# Reading a minibinder's interface with WtpC, swap by swap

The starting design was a 94-residue helical minibinder set against WtpC, an archaeal ATP-binding protein for molybdate/tungstate import.

Target: MTLKISGINKSFDGKRILAGVSLEVGDGEIVALIGASGSGKSTLLRIICGLESADDGEVMLAGENIDEIPCEKRNIGMIFQSPILYPHMNVARNLHLGISEKMSREEKDELVVRILNDVDLAGFQLRNVDELSGGEAQRVALARTLLTKPRALLMDEPFSALDTELRESLAEKTRILLSQLDIPIIHVTHDVDEAQRIADRVVRLCDINIL

Starting binder: MEERRKENRKRFVEFLEDLIEELEESGEASDNVIKFLKYFAERIKNNGPIPFFPFEIFYRIVKEYFSSSDHHHHHDDDYLLHEFFHEYIEEMYD

The two are predicted to dock like this:
């Protein structure tokens, strides 16, 4: 599935935030989008997932124009800066929330074992989410989102709240996990080193935003 | 029991409708965010099932607005938000 953004324009109160922005992300490709705070990175992600409308341009996913599809029906995964885990549930139950397919409890448990191995958290099923480090919580949130089987994945500064030493290790582990997926992925960050570690291709927003 | 859960749902819908109205009046939220929140308010009001994926986005939007707004200093509203999400998540899981 290819994600294609063509000629996106967006202004707020007469101030142009995005001008003629075009970006194509291939099936299984990880693109890092870098830029300064306030440069329009989050606005672009919101337009792609349907939380914001573009003034002009279009968003295509797998050859389908999705501009008129509401956010709740696009099936585009989002990873945010701070993970939201539900503290009344352990890790396994938090992960079960991502499984929408009808299957037996045994099948769900096997899927949980697999995804925890994939995010290097083998054996964490019964941990309370309050016990997790920030990096561990982020990996659980990522795993939960991936269990929803999204058509594309958008990550909005997912590591910015973490200590510097954790960010390098987590970027490398995240790349390994994401490289197994056959979906387009956009990783938004201000950190060039992080972008280079996680992505197949690094794009600066200022190079595609014609202001 | 069931009456308490039904009452909590009604209170949460009222909270959500008030939030939507405030966001419409202030212009802080895009039309798409308003539509998205209204979709959830209607589904919750009518006991419609909500897939987890869009629910997580909804939860984050509501929580971020609640956390960053001065008019969210009321403890009863914060408790209502946590109780509803806990109760609804438990229902969806089973």
């Amino acid at each position: 599935m290819t994600l294609k953004i063509s000629g996106i324009n967006k202004s707020f109160d007469g101030k142009r935030i995005l001008a003629g922005v075009s970006l194509e992300v291939g099936d299984g490709e990880i693109v890092a989008l870098i830029g300064a705070s306030g440069s329009g990175k989050s606005t672009l992600l919101r337009i792609i997932c349907g939380l914001e409308s573009a003034d002009d341009g279009e968003v295509m996913l797998a050859g389908e124009n999705i501009d008129e599809i509401p956010c709740e029906k696009r099936n585009i995964g989002m990873i945010f800066q701070s993970p939201i885990l539900y503290p009344h549930m352990n890790v396994a139950r938090n992960l079960h929330l991502g499984i929408s397919e009808k299957m037996s409890r045994e099948e769900k448990d096997e899927l949980v074992v697999r995804i925890l191995n994939d995010v290097d958290l083998a054996g964490f099923q019964l941990r309370n989410v309050d016990e997790l480090s920030g990096g561990e919580a982020q990996r659980v949130a990522l795993a939960r989102t991936l269990l929803t089987k999204p058509r594309a994945l958008l990550m909005d500064e997912p590591f910015s709240a973490l200590d510097t030493e954790l960010r390098e290790s987590l970027a490398e582990k995240t790349r390994i996990l994401l490289s197994q997926l056959d979906i387009p992925i956009i990783h938004v960050t201000h950190d060039v080193d992080e972008a280079q570690r996680i992505a197949d291709r690094v794009v600066r927003l200022c190079d595609i935003n014609i202001l | 029991m069931e009456e308490r859960r039904k009452e909590n749902r009604k209170r949460f819908v009222e909270f959500l409708e008030d939030l939507i109205e405030e966001l419409e009046e202030s212009g802080e939220a895009s039309d798409n965010v308003i539509k998205f929140l209204k979709y959830f308010a209607e589904r919750i009001k009518n006991n419609g099932p909500i897939p987890f994926f869009p629910f997580e986005i909804f939860y984050r939007i509501v929580k971020e607005y609640f956390s960053s707004s001065d008019h969210h200093h009321h403890h009863d509203d914060d408790y209502l938000l946590h109780e509803f999400f806990h109760e609804y998540i438990e229902e969806m899981y089973d």

The binder's second helix lay along target Gly50, Leu51, Cys71 and Glu72. Its third crossed from there toward target Phe80, Ile84 and Arg144, and its fourth covered target Tyr86, His88 and Leu97.

Every structure here, and every gain, loss or tie, was computed rather than measured. Each mutant carried two swaps in the binder and was compared with the baseline, the best design up to that point.

## 1. S30D and Y93I

S30D with Y93I was predicted to be harmless. Binder Asp30 traded serine's hydrogen bond to the target's Leu51 backbone for bonds to target Ser53 and a salt bridge with Lys10, but sat near the like charge of Glu52. Binder Ile93 kept target Leu97 while losing Arg93 and His96. These changes may have cancelled out, and the baseline stayed.

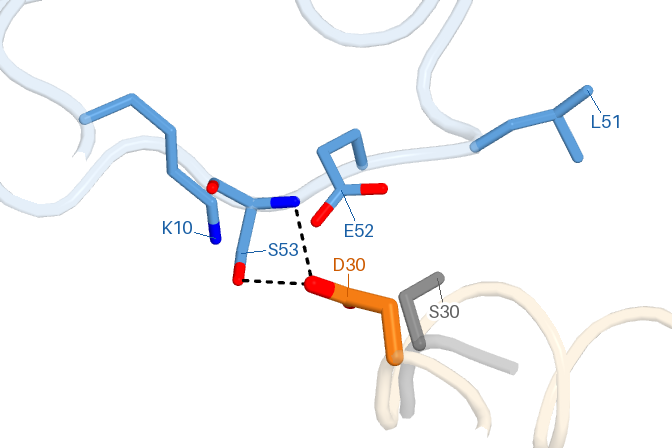
S30D, with the old side chain in gray, the new one in orange, and target Lys10, Leu51, Glu52 and Ser53 in blue. Dashes in these pictures mark polar contacts in a single prediction; the text follows the consensus of the predictions, so the two can differ.

## 2. F36H and Y39N

F36H and Y39N brought a large predicted loss. Binder Phe36 had rested against target Leu51, Cys71 and Glu72, with Tyr39 also against Glu72. The mutant could not be placed reliably, so its contacts were unknown, but smaller polar groups plausibly suited this partly greasy patch poorly.

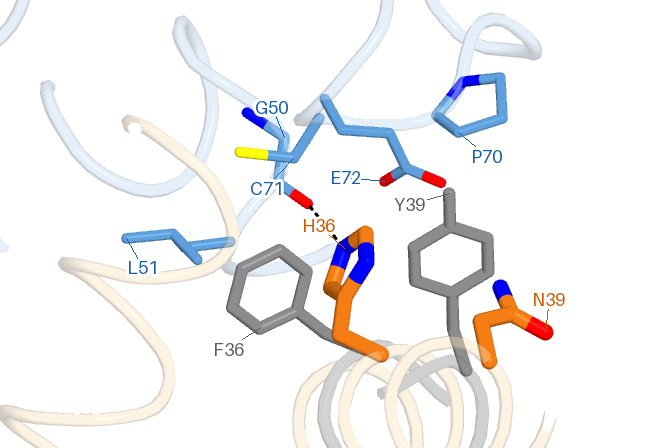
F36H and Y39N with target Leu51, Cys71 and Glu72.

## 3. S30T and N32D

With S30T and N32D, predicted affinity fell sharply. Binder Thr30 preserved the bond to the target's Leu51 backbone. Binder Asp32 bonded to target Ser53 but gave up asparagine's bond to the Gly50 backbone. Aspartate lacks the amide NH₂ that can donate to a backbone carbonyl, making it the likelier culprit.

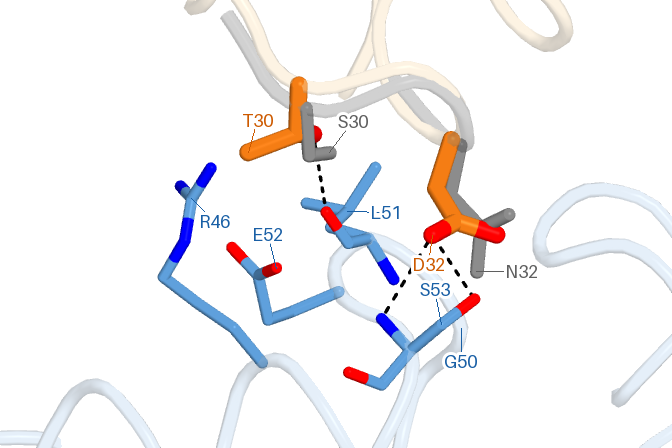
N32D and S30T beside target Gly50, Leu51, Glu52 and Ser53.

## 4. N32T and I57L

The N32T and I57L mutant underperformed in silico. Binder Thr32 still touched target Leu51 and Glu52, but the Gly50 bond vanished, as did binder Ser30's bond to Leu51. Binder Leu57 kept target Leu51 and added Phe80, apparently too little to make up for the missing bonds.

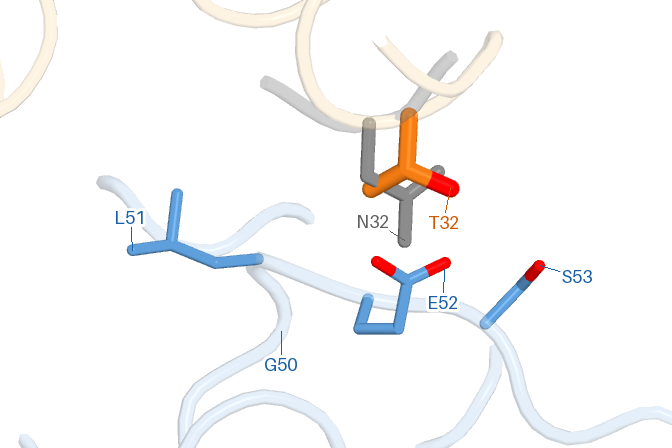
N32T near target Gly50, Leu51 and Glu52.

## 5. P54H and Y93N

P54H plus Y93N left the modelled interface about as good as before. Binder His54 retained proline's contact with target Glu72 and added a bond to its backbone. Binder Asn93 only grazed target Met89 and Arg93, losing tyrosine's contacts with His96 and Leu97. A second tie without that tyrosine suggested it was dispensable. The baseline was kept.

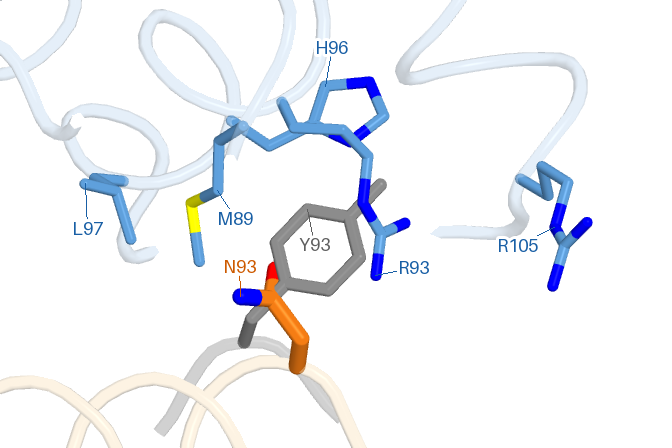
Y93N with target Met89, Arg93, His96 and Leu97.

## 6. F52Y and Y59R

F52Y together with Y59R was predicted to be harmful. Binder Tyr52 kept phenylalanine's contacts with target Tyr86, Leu97 and Arg144, adding a hydrogen bond to Arg144. Binder Arg59 still met target Ile84, though a charged, flexible chain may cover it less well than a ring. Elsewhere, binder Glu64 paired with target Arg46, while binder Phe36 lost target Leu51.

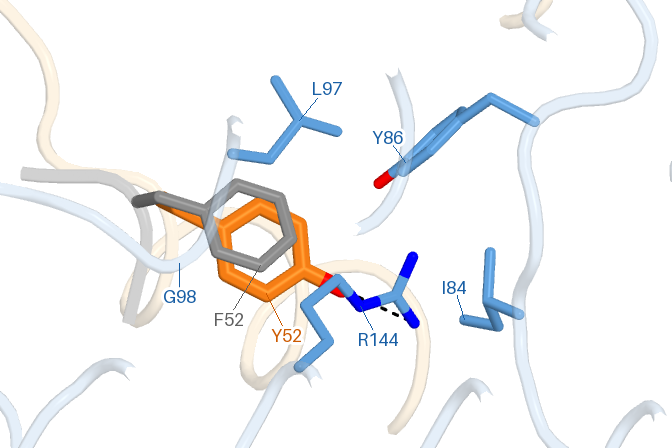
F52Y among target Tyr86, Leu97 and Arg144.

## 7. F52W and E56Q

The modelled interface deteriorated with F52W and E56Q. Binder Trp52 touched the same target residues as phenylalanine. Neutral Gln56, however, could not keep the binder's salt bridge to target Arg144 and only brushed that area. The lost charge pair was a plausible cause, though the bulkier ring may have contributed.

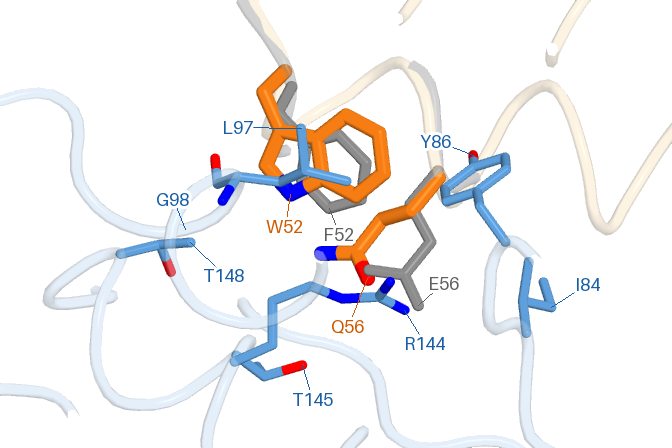
F52W and E56Q around target Tyr86, Leu97, Arg144 and Thr145.

## 8. F36R and P54F

F36R combined with P54F underperformed badly in silico. No trustworthy arrangement of the complex emerged. Binder Phe36 and Pro54 had both met target Glu72, so losing the ring beside target Leu51 and adding bulk nearby could each have disrupted the fit.

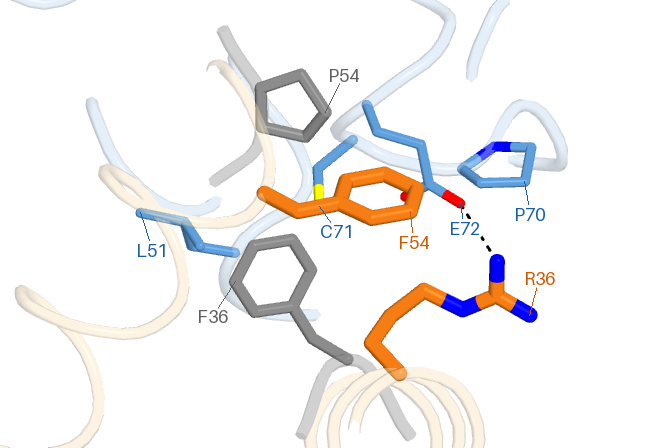
F36R and P54F with target Leu51, Cys71 and Glu72.

## 9. F53Y and R60K

Predicted affinity held roughly steady with F53Y and R60K. Binder Tyr53 bonded to the target's Ile76 backbone and reached Thr148, but left Gly77. Binder Lys60 stayed against target Phe80 and Ile84 without arginine's bond to the Ser82 backbone, suggesting that bond was not essential. Neither swap was carried forward.

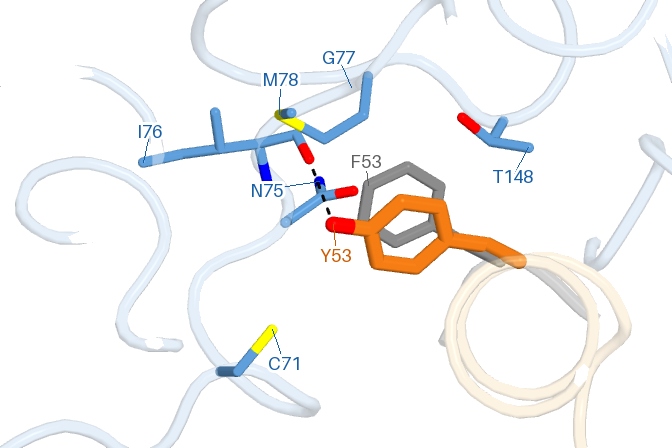
F53Y beside target Ile76, Gly77 and Thr148.

## 10. N32H and F36M

N32H and F36M were predicted to be very harmful. Binder His32 touched target Gly50 without bonding to it. Binder Met36 kept only target Leu51, losing Cys71 and Glu72. Both changes loosened the same end of the interface, so the blame could not be divided.

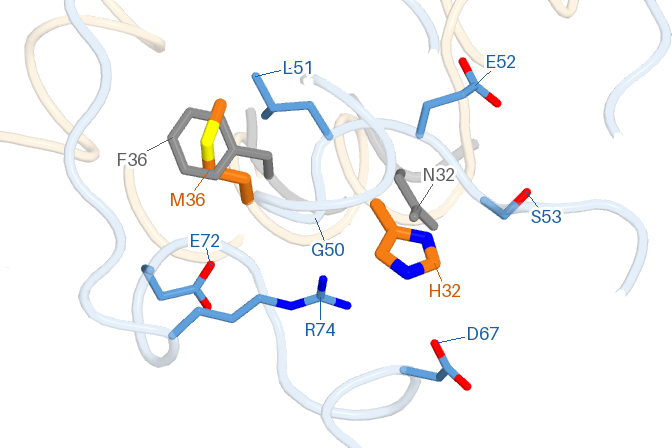
N32H and F36M near target Gly50, Leu51, Ser53 and Glu72.

## 11. N32G and Y59R

Pairing N32G with Y59R produced a steep predicted loss. With no side chain, binder Gly32 lost the bond to target Gly50 and hardly reached Leu51. Glycine may also have destabilized the helix. Binder Arg59 again kept tyrosine's contact with target Ile84.

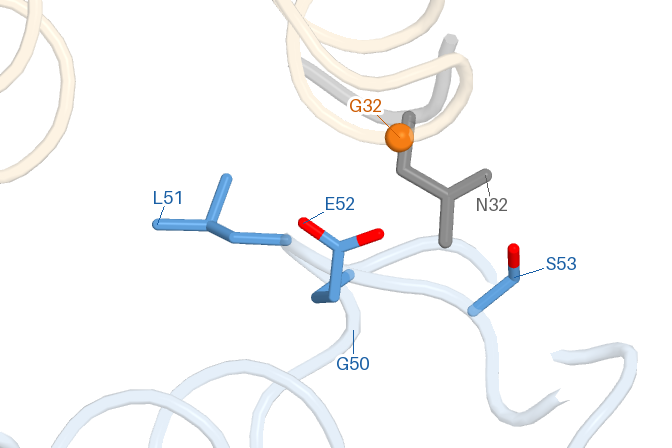
N32G opposite target Gly50, Leu51 and Glu52.

## 12. P54T and H86E

P54T with H86E performed on a par with the baseline in silico and was not adopted. Binder Thr54 still met target Glu72, and binder Glu86 still met target His88. With the same partners retained, both positions appeared to allow some variation.

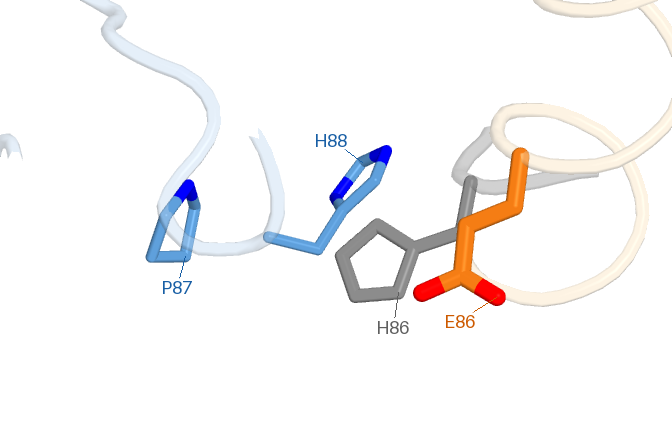
H86E next to target Pro87 and His88.

## 13. F52L and P54Q

Predicted affinity fell with F52L and P54Q. Binder Leu52 kept target Arg144 and picked up Gly98, but lost Tyr86 and Leu97, perhaps because it could not span them as a ring did. Binder Gln54 stayed against target Glu72. Binder Phe36 and Ile61 also slipped off target Leu51.

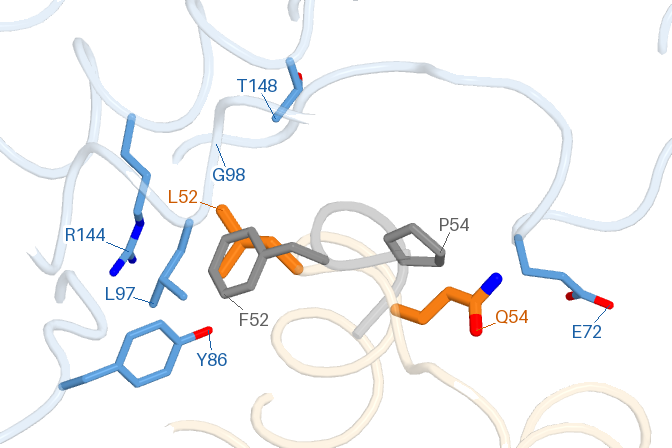
F52L and P54Q with target Glu72, Tyr86, Leu97 and Arg144.

## 14. R60H and E90D

R60H and E90D delivered a predicted gain. Binder His60 remained against target Phe80 and Ile84, dropping the Ser82 bond. The shorter binder Asp90 hydrogen-bonded to target His88, which glutamate had merely touched. Binder Glu64 formed a salt bridge with target Arg46, and binder Ile57 moved from target Leu51 to Cys71. The new polar pairings may have helped, but neither swap was tested alone. Both entered the baseline.

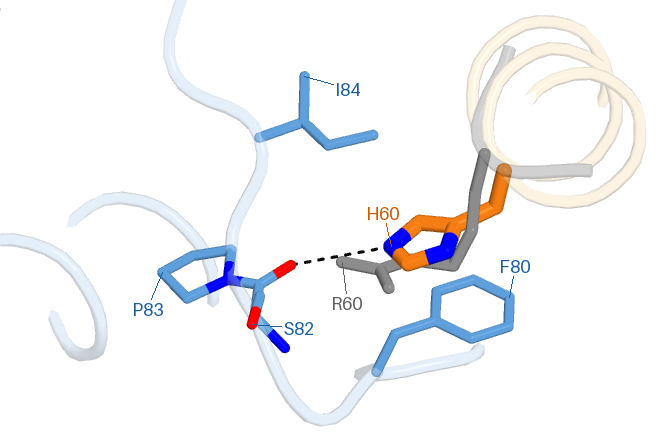
R60H against target Phe80, Ser82, Pro83 and Ile84.

## 15. F53L and H86E

The modelled interface improved with F53L and H86E, and both were carried forward. In the updated baseline, binder Phe53 had touched target Asn75, Ile76, Gly77 and Thr148, and leucine kept all but Ile76. Binder Glu86 added target Pro87 to its His88 contact. Leucine may have fitted more comfortably, but the contacts did not clearly explain the gain. H86E's earlier tie came with a different partner and baseline, so it could not settle the credit.

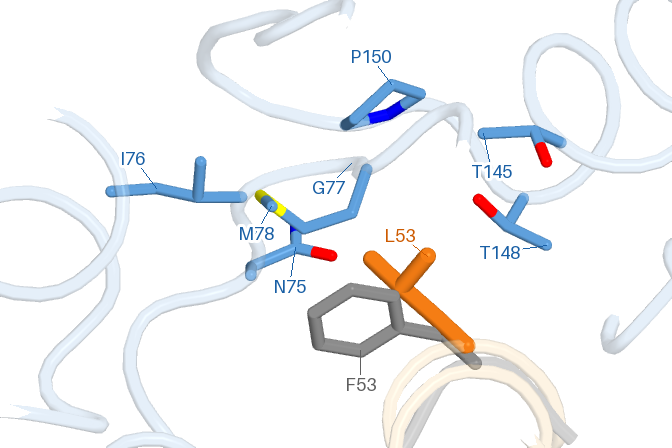
F53L beside target Asn75, Ile76, Gly77 and Thr148.

## 16. F40H and F52Y

F40H and F52Y made little difference to predicted affinity, leaving the baseline in place. Binder position 40 only skimmed target Glu72 with either side chain. Binder Tyr52 added hydrogen bonds to target Tyr86 and Arg144, while binder Glu56 lost a bond it had by then formed to target Thr145. Tyrosine looked tolerable here, casting some suspicion on Y59R in mutant 6.

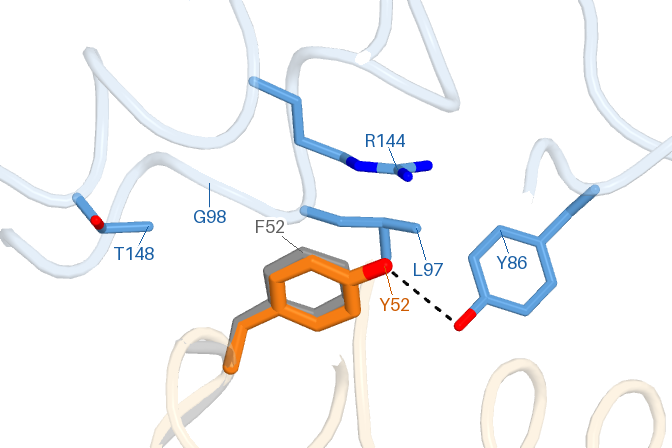
F52Y with target Tyr86, Leu97, Gly98 and Arg144.

## 17. F36W and F52W

With F36W and F52W, the modelled interface deteriorated severely. Binder Trp36 kept target Leu51 and Cys71 but lost Glu72, and neighbouring Asn32 lost its hold on target Gly50 and Leu51. Binder Trp52 added target Gly98, while binder Glu56 lost its bond to target Thr145. The larger rings may have pushed their neighbours out of position.

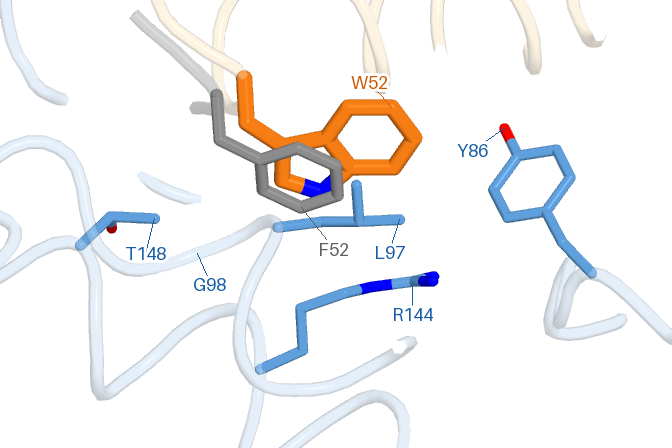
F52W among target Tyr86, Leu97, Gly98 and Arg144.

## 18. N32G and L53A

N32G and L53A underperformed the baseline in silico. Binder Gly32 again forfeited the bond to target Gly50, and binder Ala53 reached only target Thr148, leaving Asn75 and Gly77. New bonds from binder Ser30 to target Glu52 and from binder Val33 to target Leu51 apparently did not compensate for the trimmed side chains.

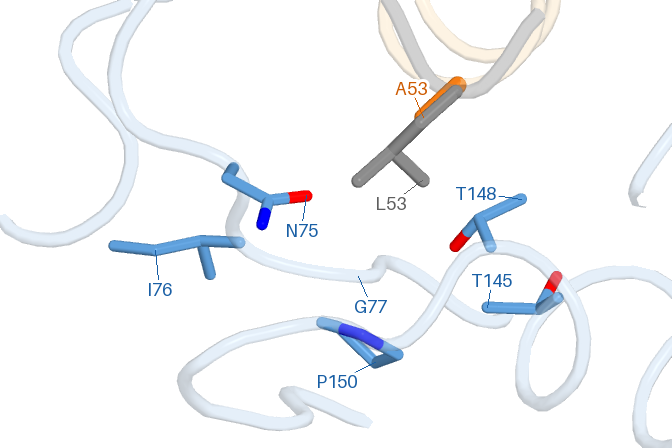
L53A facing target Asn75, Gly77 and Thr148.

## The resulting design

The best design overall was mutant 15, carrying F53L, R60H, H86E and E90D. It far outperformed the start in silico, and its interface was predicted with confidence.

Final binder: MEERRKENRKRFVEFLEDLIEELEESGEASDNVIKFLKYFAERIKNNGPIPFLPFEIFYHIVKEYFSSSDHHHHHDDDYLLHEFFEEYIDEMYD

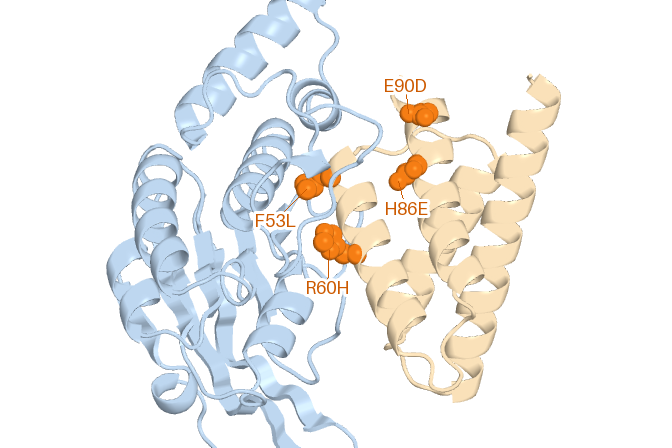
The whole final complex, with the target in pale blue, the binder in pale orange and the side chains that differ from the start as orange spheres.

## What this target wants from a binder

The predictions favored asparagine at binder position 32, bonding to the target's Gly50 backbone, and phenylalanine at 36, covering target Leu51, Cys71 and Glu72. Every mutant that altered either did worse, although always with a second swap present.

Along the third helix, they favored phenylalanine or tyrosine at binder position 52 against target Tyr86, Leu97 and Arg144, with binder Glu56 pairing with that arginine. The best design also had leucine at 53 near target Gly77 and Thr148, Tyr59 and His60 over target Ile84, and Glu64 opposite target Arg46. On the fourth helix, acidic Glu86 and Asp90 flanked target His88, while binder Ile89 met target Tyr86 and Leu97.

Binder positions 30, 40, 54 and 93 appeared more forgiving. Beyond changes at 32 and 36, the swaps to be wary of were tryptophan or leucine at 52, alanine at 53, phenylalanine or glutamine at 54, glutamine at 56 and arginine at 59, all seen only in mutants with predicted losses. Extra hydrogen bonds did not reliably help, and the predictions favored keeping the Gly50 bond and well-fitted hydrophobic side chains intact.